Substitutions in a nanobody against ribosome-binding factor A

The target is bacterial ribosome-binding factor A: MGSYRLSKVRELIREEASLIIQNELKDPRIGFVTVTDVKLSSDLRYAQIFVSILEDKEKRKQTLEGLKSATPYIRKEIGKRIKLRYAPEIRITFDKSLESKTKLIKLLGSLH

The starting nanobody, numbered sequentially rather than by an antibody scheme: EVQLVESGGGLVQAGGSLRLSCVASGITISGRTLAWYRQPPGNERDWVATIDDGRTAYADSVKGRFTVSRDNAKNTLYLQMNSLEPEDTATYYCWDRQANIWGQGTLVTVSS

Modelled complex:
Amino acid sequence: MGSYRLSKVRELIREEASLIIQNELKDPRIGFVTVTDVKLSSDLRYAQIFVSILEDKEKRKQTLEGLKSATPYIRKEIGKRIKLRYAPEIRITFDKSLESKTKLIKLLGSLH
Amino acid sequence: EVQLVESGGGLVQAGGSLRLSCVASGITISGRTLAWYRQPPGNERDWVATIDDGRTAYADSVKGRFTVSRDNAKNTLYLQMNSLEPEDTATYYCWDRQANIWGQGTLVTVSS
Repeated sequence: MGSYRLSKVRELIREEASLIIQNELKDPRIGFVTVTDVKLSSDLRYAQIFVSILEDKEKRKQTLEGLKSATPYIRKEIGKRIKLRYAPEIRITFDKSLESKTKLIKLLGSLH
Repeated sequence: EVQLVESGGGLVQAGGSLRLSCVASGITISGRTLAWYRQPPGNERDWVATIDDGRTAYADSVKGRFTVSRDNAKNTLYLQMNSLEPEDTATYYCWDRQANIWGQGTLVTVSS
């Protein structure tokens, strides 16, 4: 498997996951979510989607629960849109490394 | 252009009630995820309530006292606030998830 194909598929997954999570999930538990990274196995069967959640602790917990519930839908849509023979297994992972920057961004946004 | 405009804020005594409005233009609010957030003076913006196709979610601090609703014919999101307490003092913002657009805010001050 060429690294070019793996890199291209990973980027397509990142783009489609971002669109689905931002625009297409209808669950009031899900707040403001940004896809920050995707790690894809070399056999294309497993994708880890990293997310930043720009919410307070209570809403962040609800958001993670909603994203977990939406994972089968996200998997199905990604497989369909990227036209993979088998949709990769999807795991959504909270990206804790950006939590401090997330709080700063929210504060700056609210000072308008 | 998508715009959200909040109104209905003001000064109210503790125990009182107030209804906030958020009028949308450039989008039709039907089928969208809309939310209320608030920013107390000198603090970060906190989530208050979300509505999505008749399903709702509330922060624990407002559950039972606040009700989020919408009127699709008027393209307007509402927040009915009852049994107001001084800690509810904040600037209240509406947010549309799909467009990632915030309103300008409306100030609510609750005095004892």

All structures and effects on binding described here were computed, and none was measured.

1. G31R replaced a CDR1 glycine that only grazed target K26. The substitution was predicted to weaken binding, and the starting design remained the parent. The variant could not be placed on the target with confidence, possibly because it brought a positive charge close to that lysine.

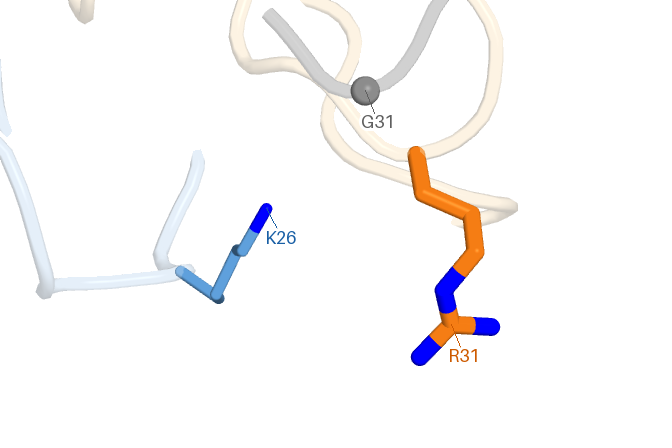
G31R beside target K26, with the old side chain in gray, the new one in orange and target residues in blue. Throughout, dashed lines are the polar contacts of just the one model drawn; the text goes by what most predictions agree on, which may be fewer bonds.

2. A59R changed a CDR2 alanine that made marginal contact with target E58. Predicted binding was much stronger, and this variant became the parent. The arginine formed a salt bridge with target D56. A long, positively charged side chain probably suited this acidic stretch, reaching a carboxylate that alanine could not engage.

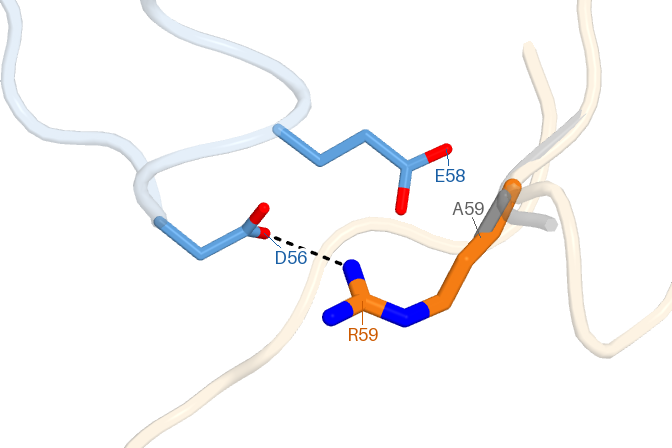
A59R with target D56 and E58.

3. R59K exchanged that arginine, the partner of target D56, for lysine. The variant was expected to be a far weaker binder, so R59 stayed. No reliable binding pose emerged even though the charge was conserved. This suggested that the site needed the reach of arginine or its flat guanidinium group, which can hydrogen-bond to both oxygens of a carboxylate.

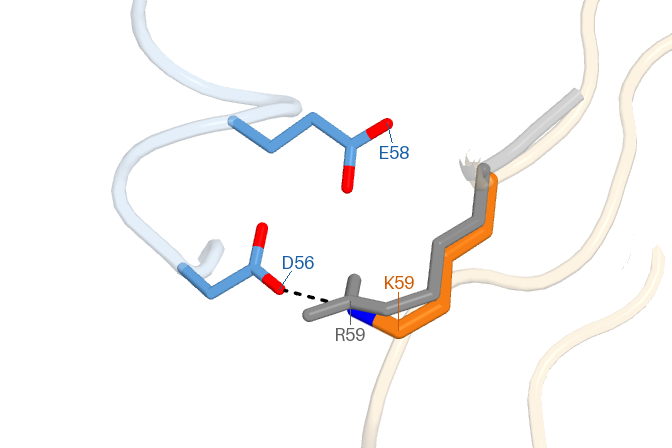
R59K with target D56 and E58.

4. R32G removed a CDR1 side chain from a position at the fringe of target K26. Predicted binding was essentially unchanged, and the parent was kept. Glycine made similarly slight contact, while nanobody R55 now lay against K26. The arginine at position 32 apparently contributed little on balance.

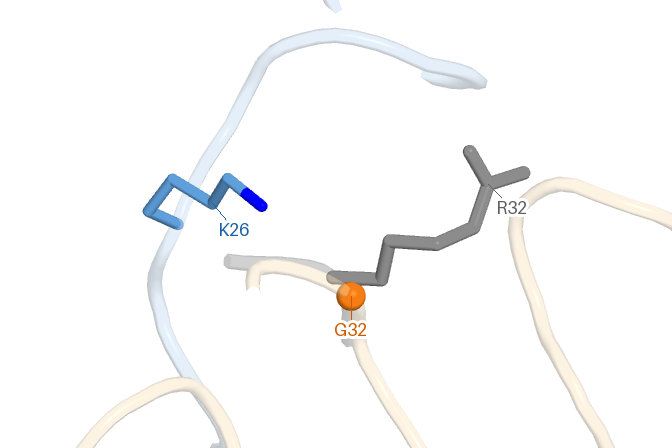
R32G near target K26.

5. G31Y+A57V altered both CDR1 and CDR2. In the current parent, nanobody G31 hydrogen-bonded to target K26 through its own backbone, and A57 rested against target P28. Together the substitutions were expected to enhance affinity, and both were carried forward. Y31 kept the backbone bond and V57 the proline contact, so the contacts did not explain the gain. Valine may have covered the proline ring better, or tyrosine may have steadied a flexible loop, but neither substitution was tested alone.

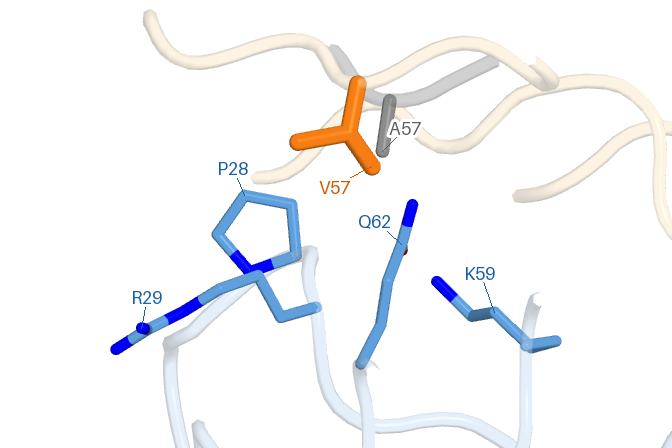
A57V with target P28, R29, K59 and Q62.

6. R55Y replaced a CDR2 arginine that donated a hydrogen bond to the backbone of target K26 and leaned on P28. Predicted binding was weaker, and the parent was retained. Tyrosine still touched the proline but made no bond to K26. Its rigid ring probably could not deliver a donor to the backbone carbonyl as the flexible, basic side chain had.

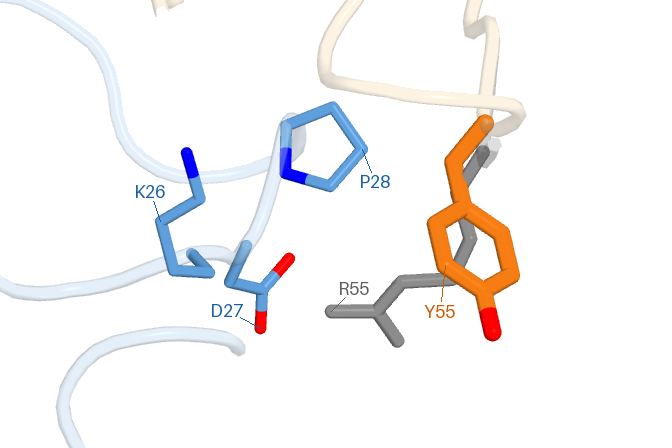
R55Y with target K26, D27 and P28.

7. T50D put a carboxylate in place of a CDR2 threonine that sat against target P28. This was expected to reduce affinity sharply and was not adopted. The modelled complex became too uncertain to assign contacts. A likely cost was stripping water from a charged group next to a nonpolar proline ring.

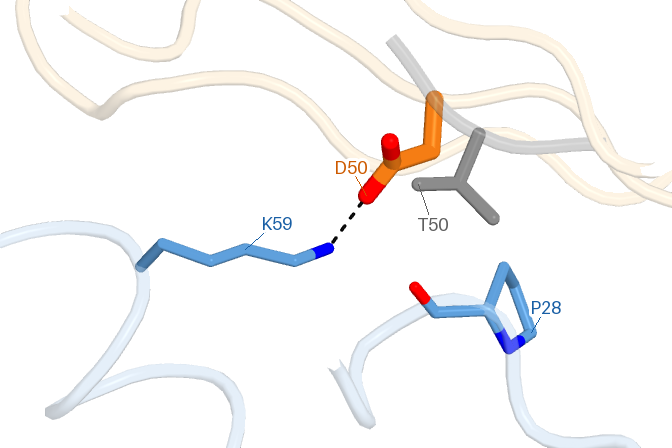
T50D with target P28 and K59.

8. N100H changed a CDR3 asparagine in contact with target F32. Expected affinity stayed about level, and N100 was retained. Histidine kept the F32 contact and added a hydrogen bond to the backbone of target Q22. Elsewhere, nanobody R97 bonded to the backbone of target G31, the backbone of nanobody Q98 bonded to target N23, and nanobody W102 met target F32. Why these additions brought no predicted benefit was unclear, although new hydrogen bonds often merely replace bonds to water.

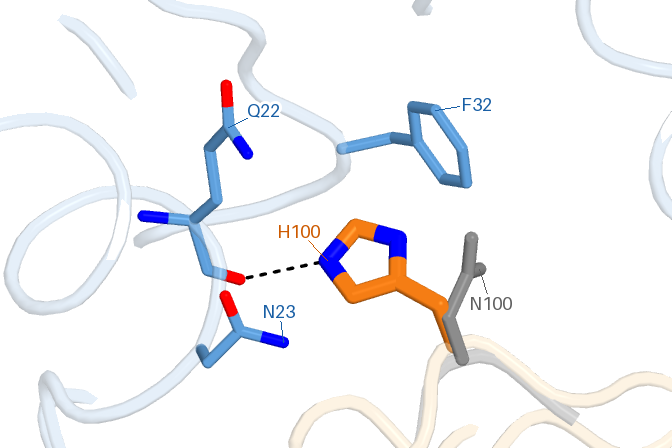
N100H with target Q22, N23 and F32.

9. T50S trimmed a methyl group from the CDR2 threonine next to target P28. The variant was expected to be a stronger binder and became the parent. Serine preserved the proline contact, while nanobody V57 reached target R29 and nanobody R97 gained a hydrogen bond to the backbone of target G31. The smaller, still neutral side chain may have let the target loop settle more closely against the nanobody.

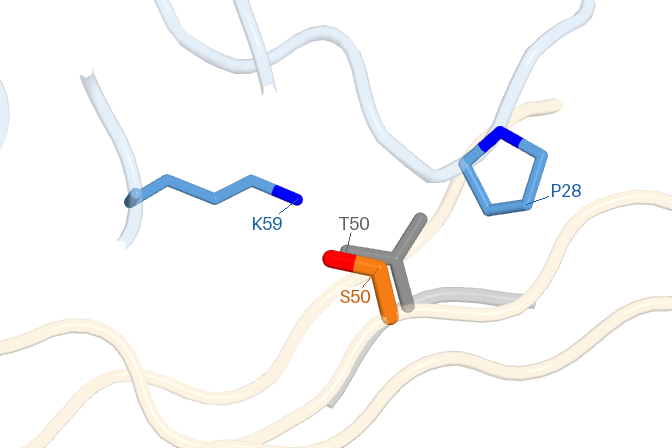
T50S with target P28 and K59.

10. Y31H swapped the ring at the CDR1 position whose backbone bonded to target K26. Predicted binding hardly moved, and Y31 stayed. Histidine maintained that bond, as might be anticipated for a main-chain interaction. Nanobody Q98 gained a hydrogen bond to the backbone of target L25, while nanobody R55 lost its bond to the K26 backbone. These changes may have offset each other, and the position did not seem to require tyrosine specifically.

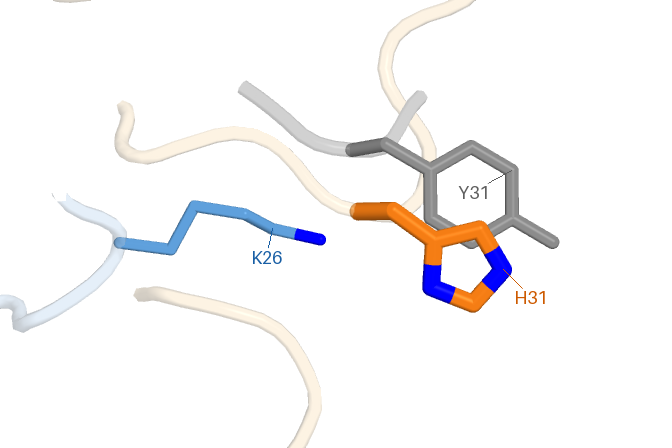
Y31H beside target K26.

11. R55Y+R97L replaced two nanobody arginines. R55 in CDR2 contacted target P28 and the K26 backbone. R97 in CDR3 lay along target I30 and hydrogen-bonded to the backbone at target I21, L25, I30 and G31. The pair was predicted to weaken binding severely, and the parent stood. No dependable pose was found. R55Y alone had done less harm in an earlier parent, so R97L probably added to the loss, since a leucine side chain cannot donate hydrogen bonds.

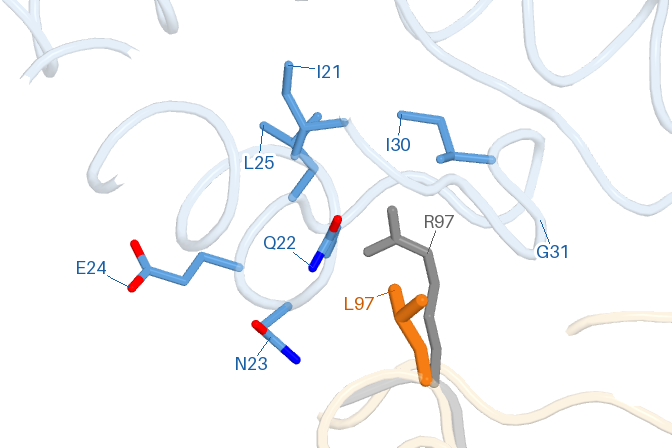
R97L with target I21 through L25, I30 and G31, the variant superimposed on the earlier design's pose.

12. R55K put lysine in place of the CDR2 arginine that engaged target P28 and the K26 backbone. Predicted binding was comparable to that of the parent, which was kept. Lysine reproduced both interactions. Nanobody Q98 also came against target N23, and nanobody R97 lost its bond to the target G31 backbone. Unlike nanobody position 59, this site seemed to accept either long, basic side chain.

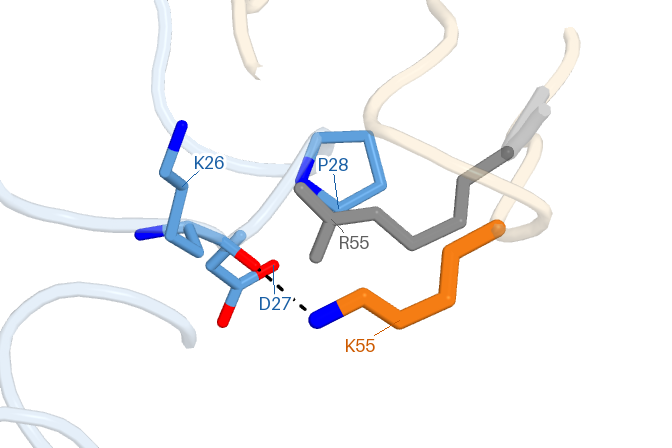
R55K with target K26, D27 and P28.

13. R97H, on its own, replaced the CDR3 arginine bonded to the backbone of target I21, L25, I30 and G31. The expected result was a much weaker binder, and R97 was retained. The variant had no well-defined position on the target. Histidine can donate hydrogen bonds, but it is shorter and mostly uncharged, and it probably could not span these carbonyls.

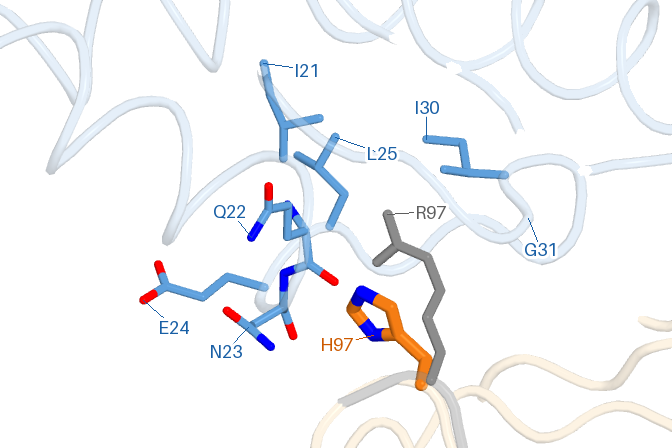
R97H with target I21 through L25, I30 and G31, the variant superimposed on the earlier design's pose.

14. D52E lengthened a CDR2 aspartate that nestled against target K26 and P28. The substitution was expected to reduce affinity and was dropped. Glutamate touched the same residues with the same charge, so the contacts offered no clear explanation. Its extra methylene may have crowded the site or made the side chain more costly to hold still.

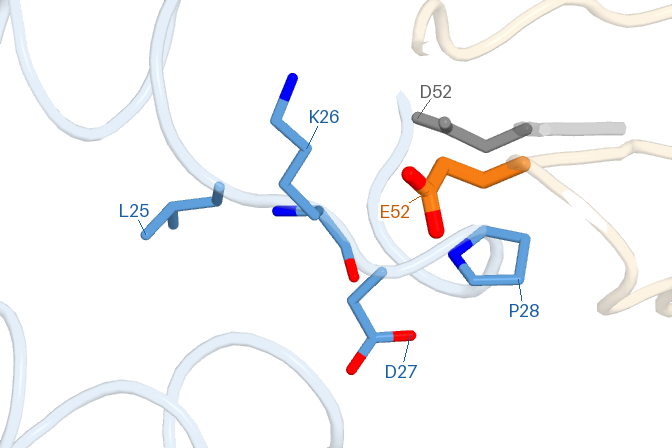
D52E with target L25, K26, D27 and P28.

15. R97N placed a short amide at the CDR3 position where arginine contacted target I30 and the surrounding backbone. Predicted binding was far weaker, leaving the parent unchanged. Again no credible pose was obtained. Together with the histidine variant, this suggested that polarity was not enough, and that arginine's length, charge and fan of donors were what fitted this loop.

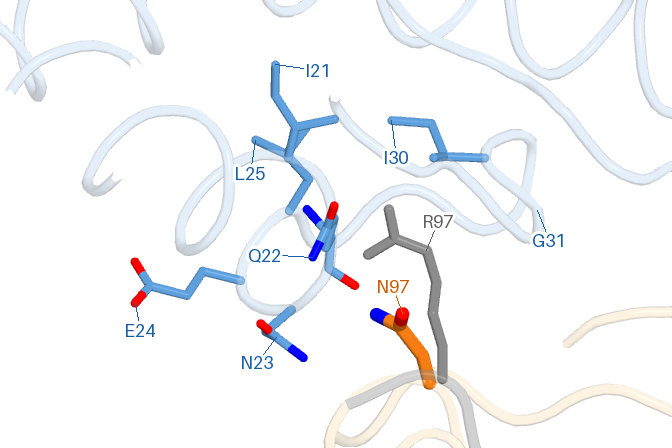
R97N with target I21 through L25, I30 and G31, the variant superimposed on the earlier design's pose.

16. S50N+D52E enlarged two CDR2 residues, the serine touching target P28 and the aspartate touching target K26 and P28. The combination was predicted to weaken binding greatly and was not kept. Those contacts survived, and N50 and E52 even added hydrogen bonds to the target backbone at P28 and D27, respectively, but nanobody V57 lost contact with target R29. The decline exceeded that of D52E alone, implicating S50N either by itself or in combination. The added bulk may have undone the close fit that serine allowed.

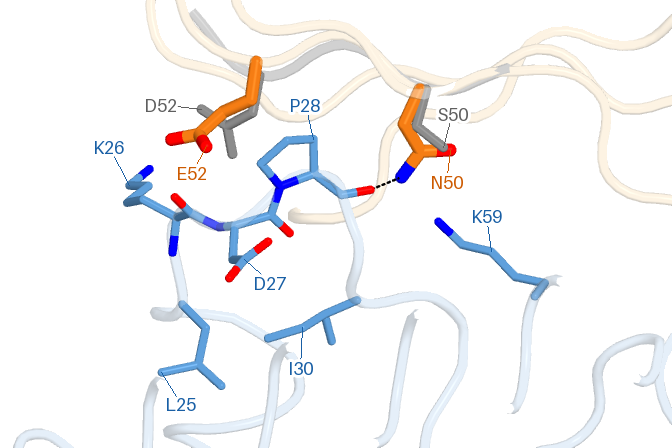
S50N+D52E with target L25 through P28, I30 and K59.

The best design was variant 9, which carried G31Y+T50S+A57V+A59R and was expected to be a much stronger binder than the starting nanobody. Its interface was modelled with confidence, with nanobody R59 forming salt bridges to both target D56 and E58.

Its sequence: EVQLVESGGGLVQAGGSLRLSCVASGITISYRTLAWYRQPPGNERDWVASIDDGRTVYRDSVKGRFTVSRDNAKNTLYLQMNSLEPEDTATYYCWDRQANIWGQGTLVTVSS

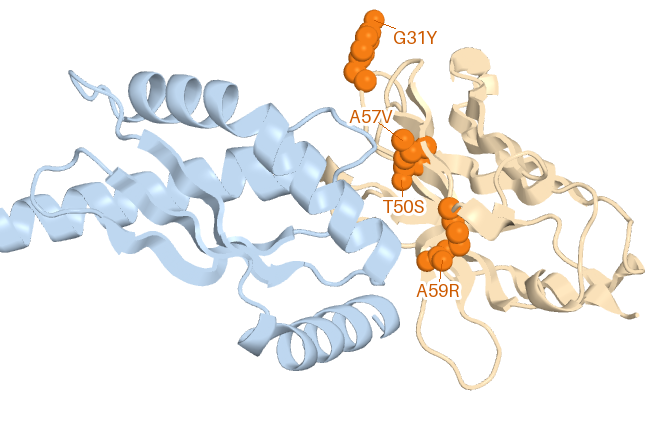
The final complex, with the target in pale blue, the nanobody in pale orange and side chains that differ from the start as orange spheres.

Against this target, the predictions favored two arginine anchors: nanobody R59 facing the acidic target residues D56 and E58, and nanobody R97 bonding to the target backbone at I21, L25, I30 and G31. Around target P28, they favored a small, neutral serine at nanobody position 50, aspartate at 52, and arginine or lysine at 55. Valine at 57 was favored together with tyrosine at 31, where histidine served about as well. Nanobody positions 32 and 100 tolerated the substitutions tried. Other modelled contacts went untested, including nanobody Y37 with target E55, W47 with target D56, K59 and Q62, and W95 with target G31 and F32.

The predictions argued against replacing either anchor, even with lysine at nanobody position 59. They also disfavored aspartate at 50, added bulk at 50 and 52, tyrosine at 55 and, in the starting design, arginine at 31. Additional hydrogen bonds alone were no guarantee of stronger predicted binding.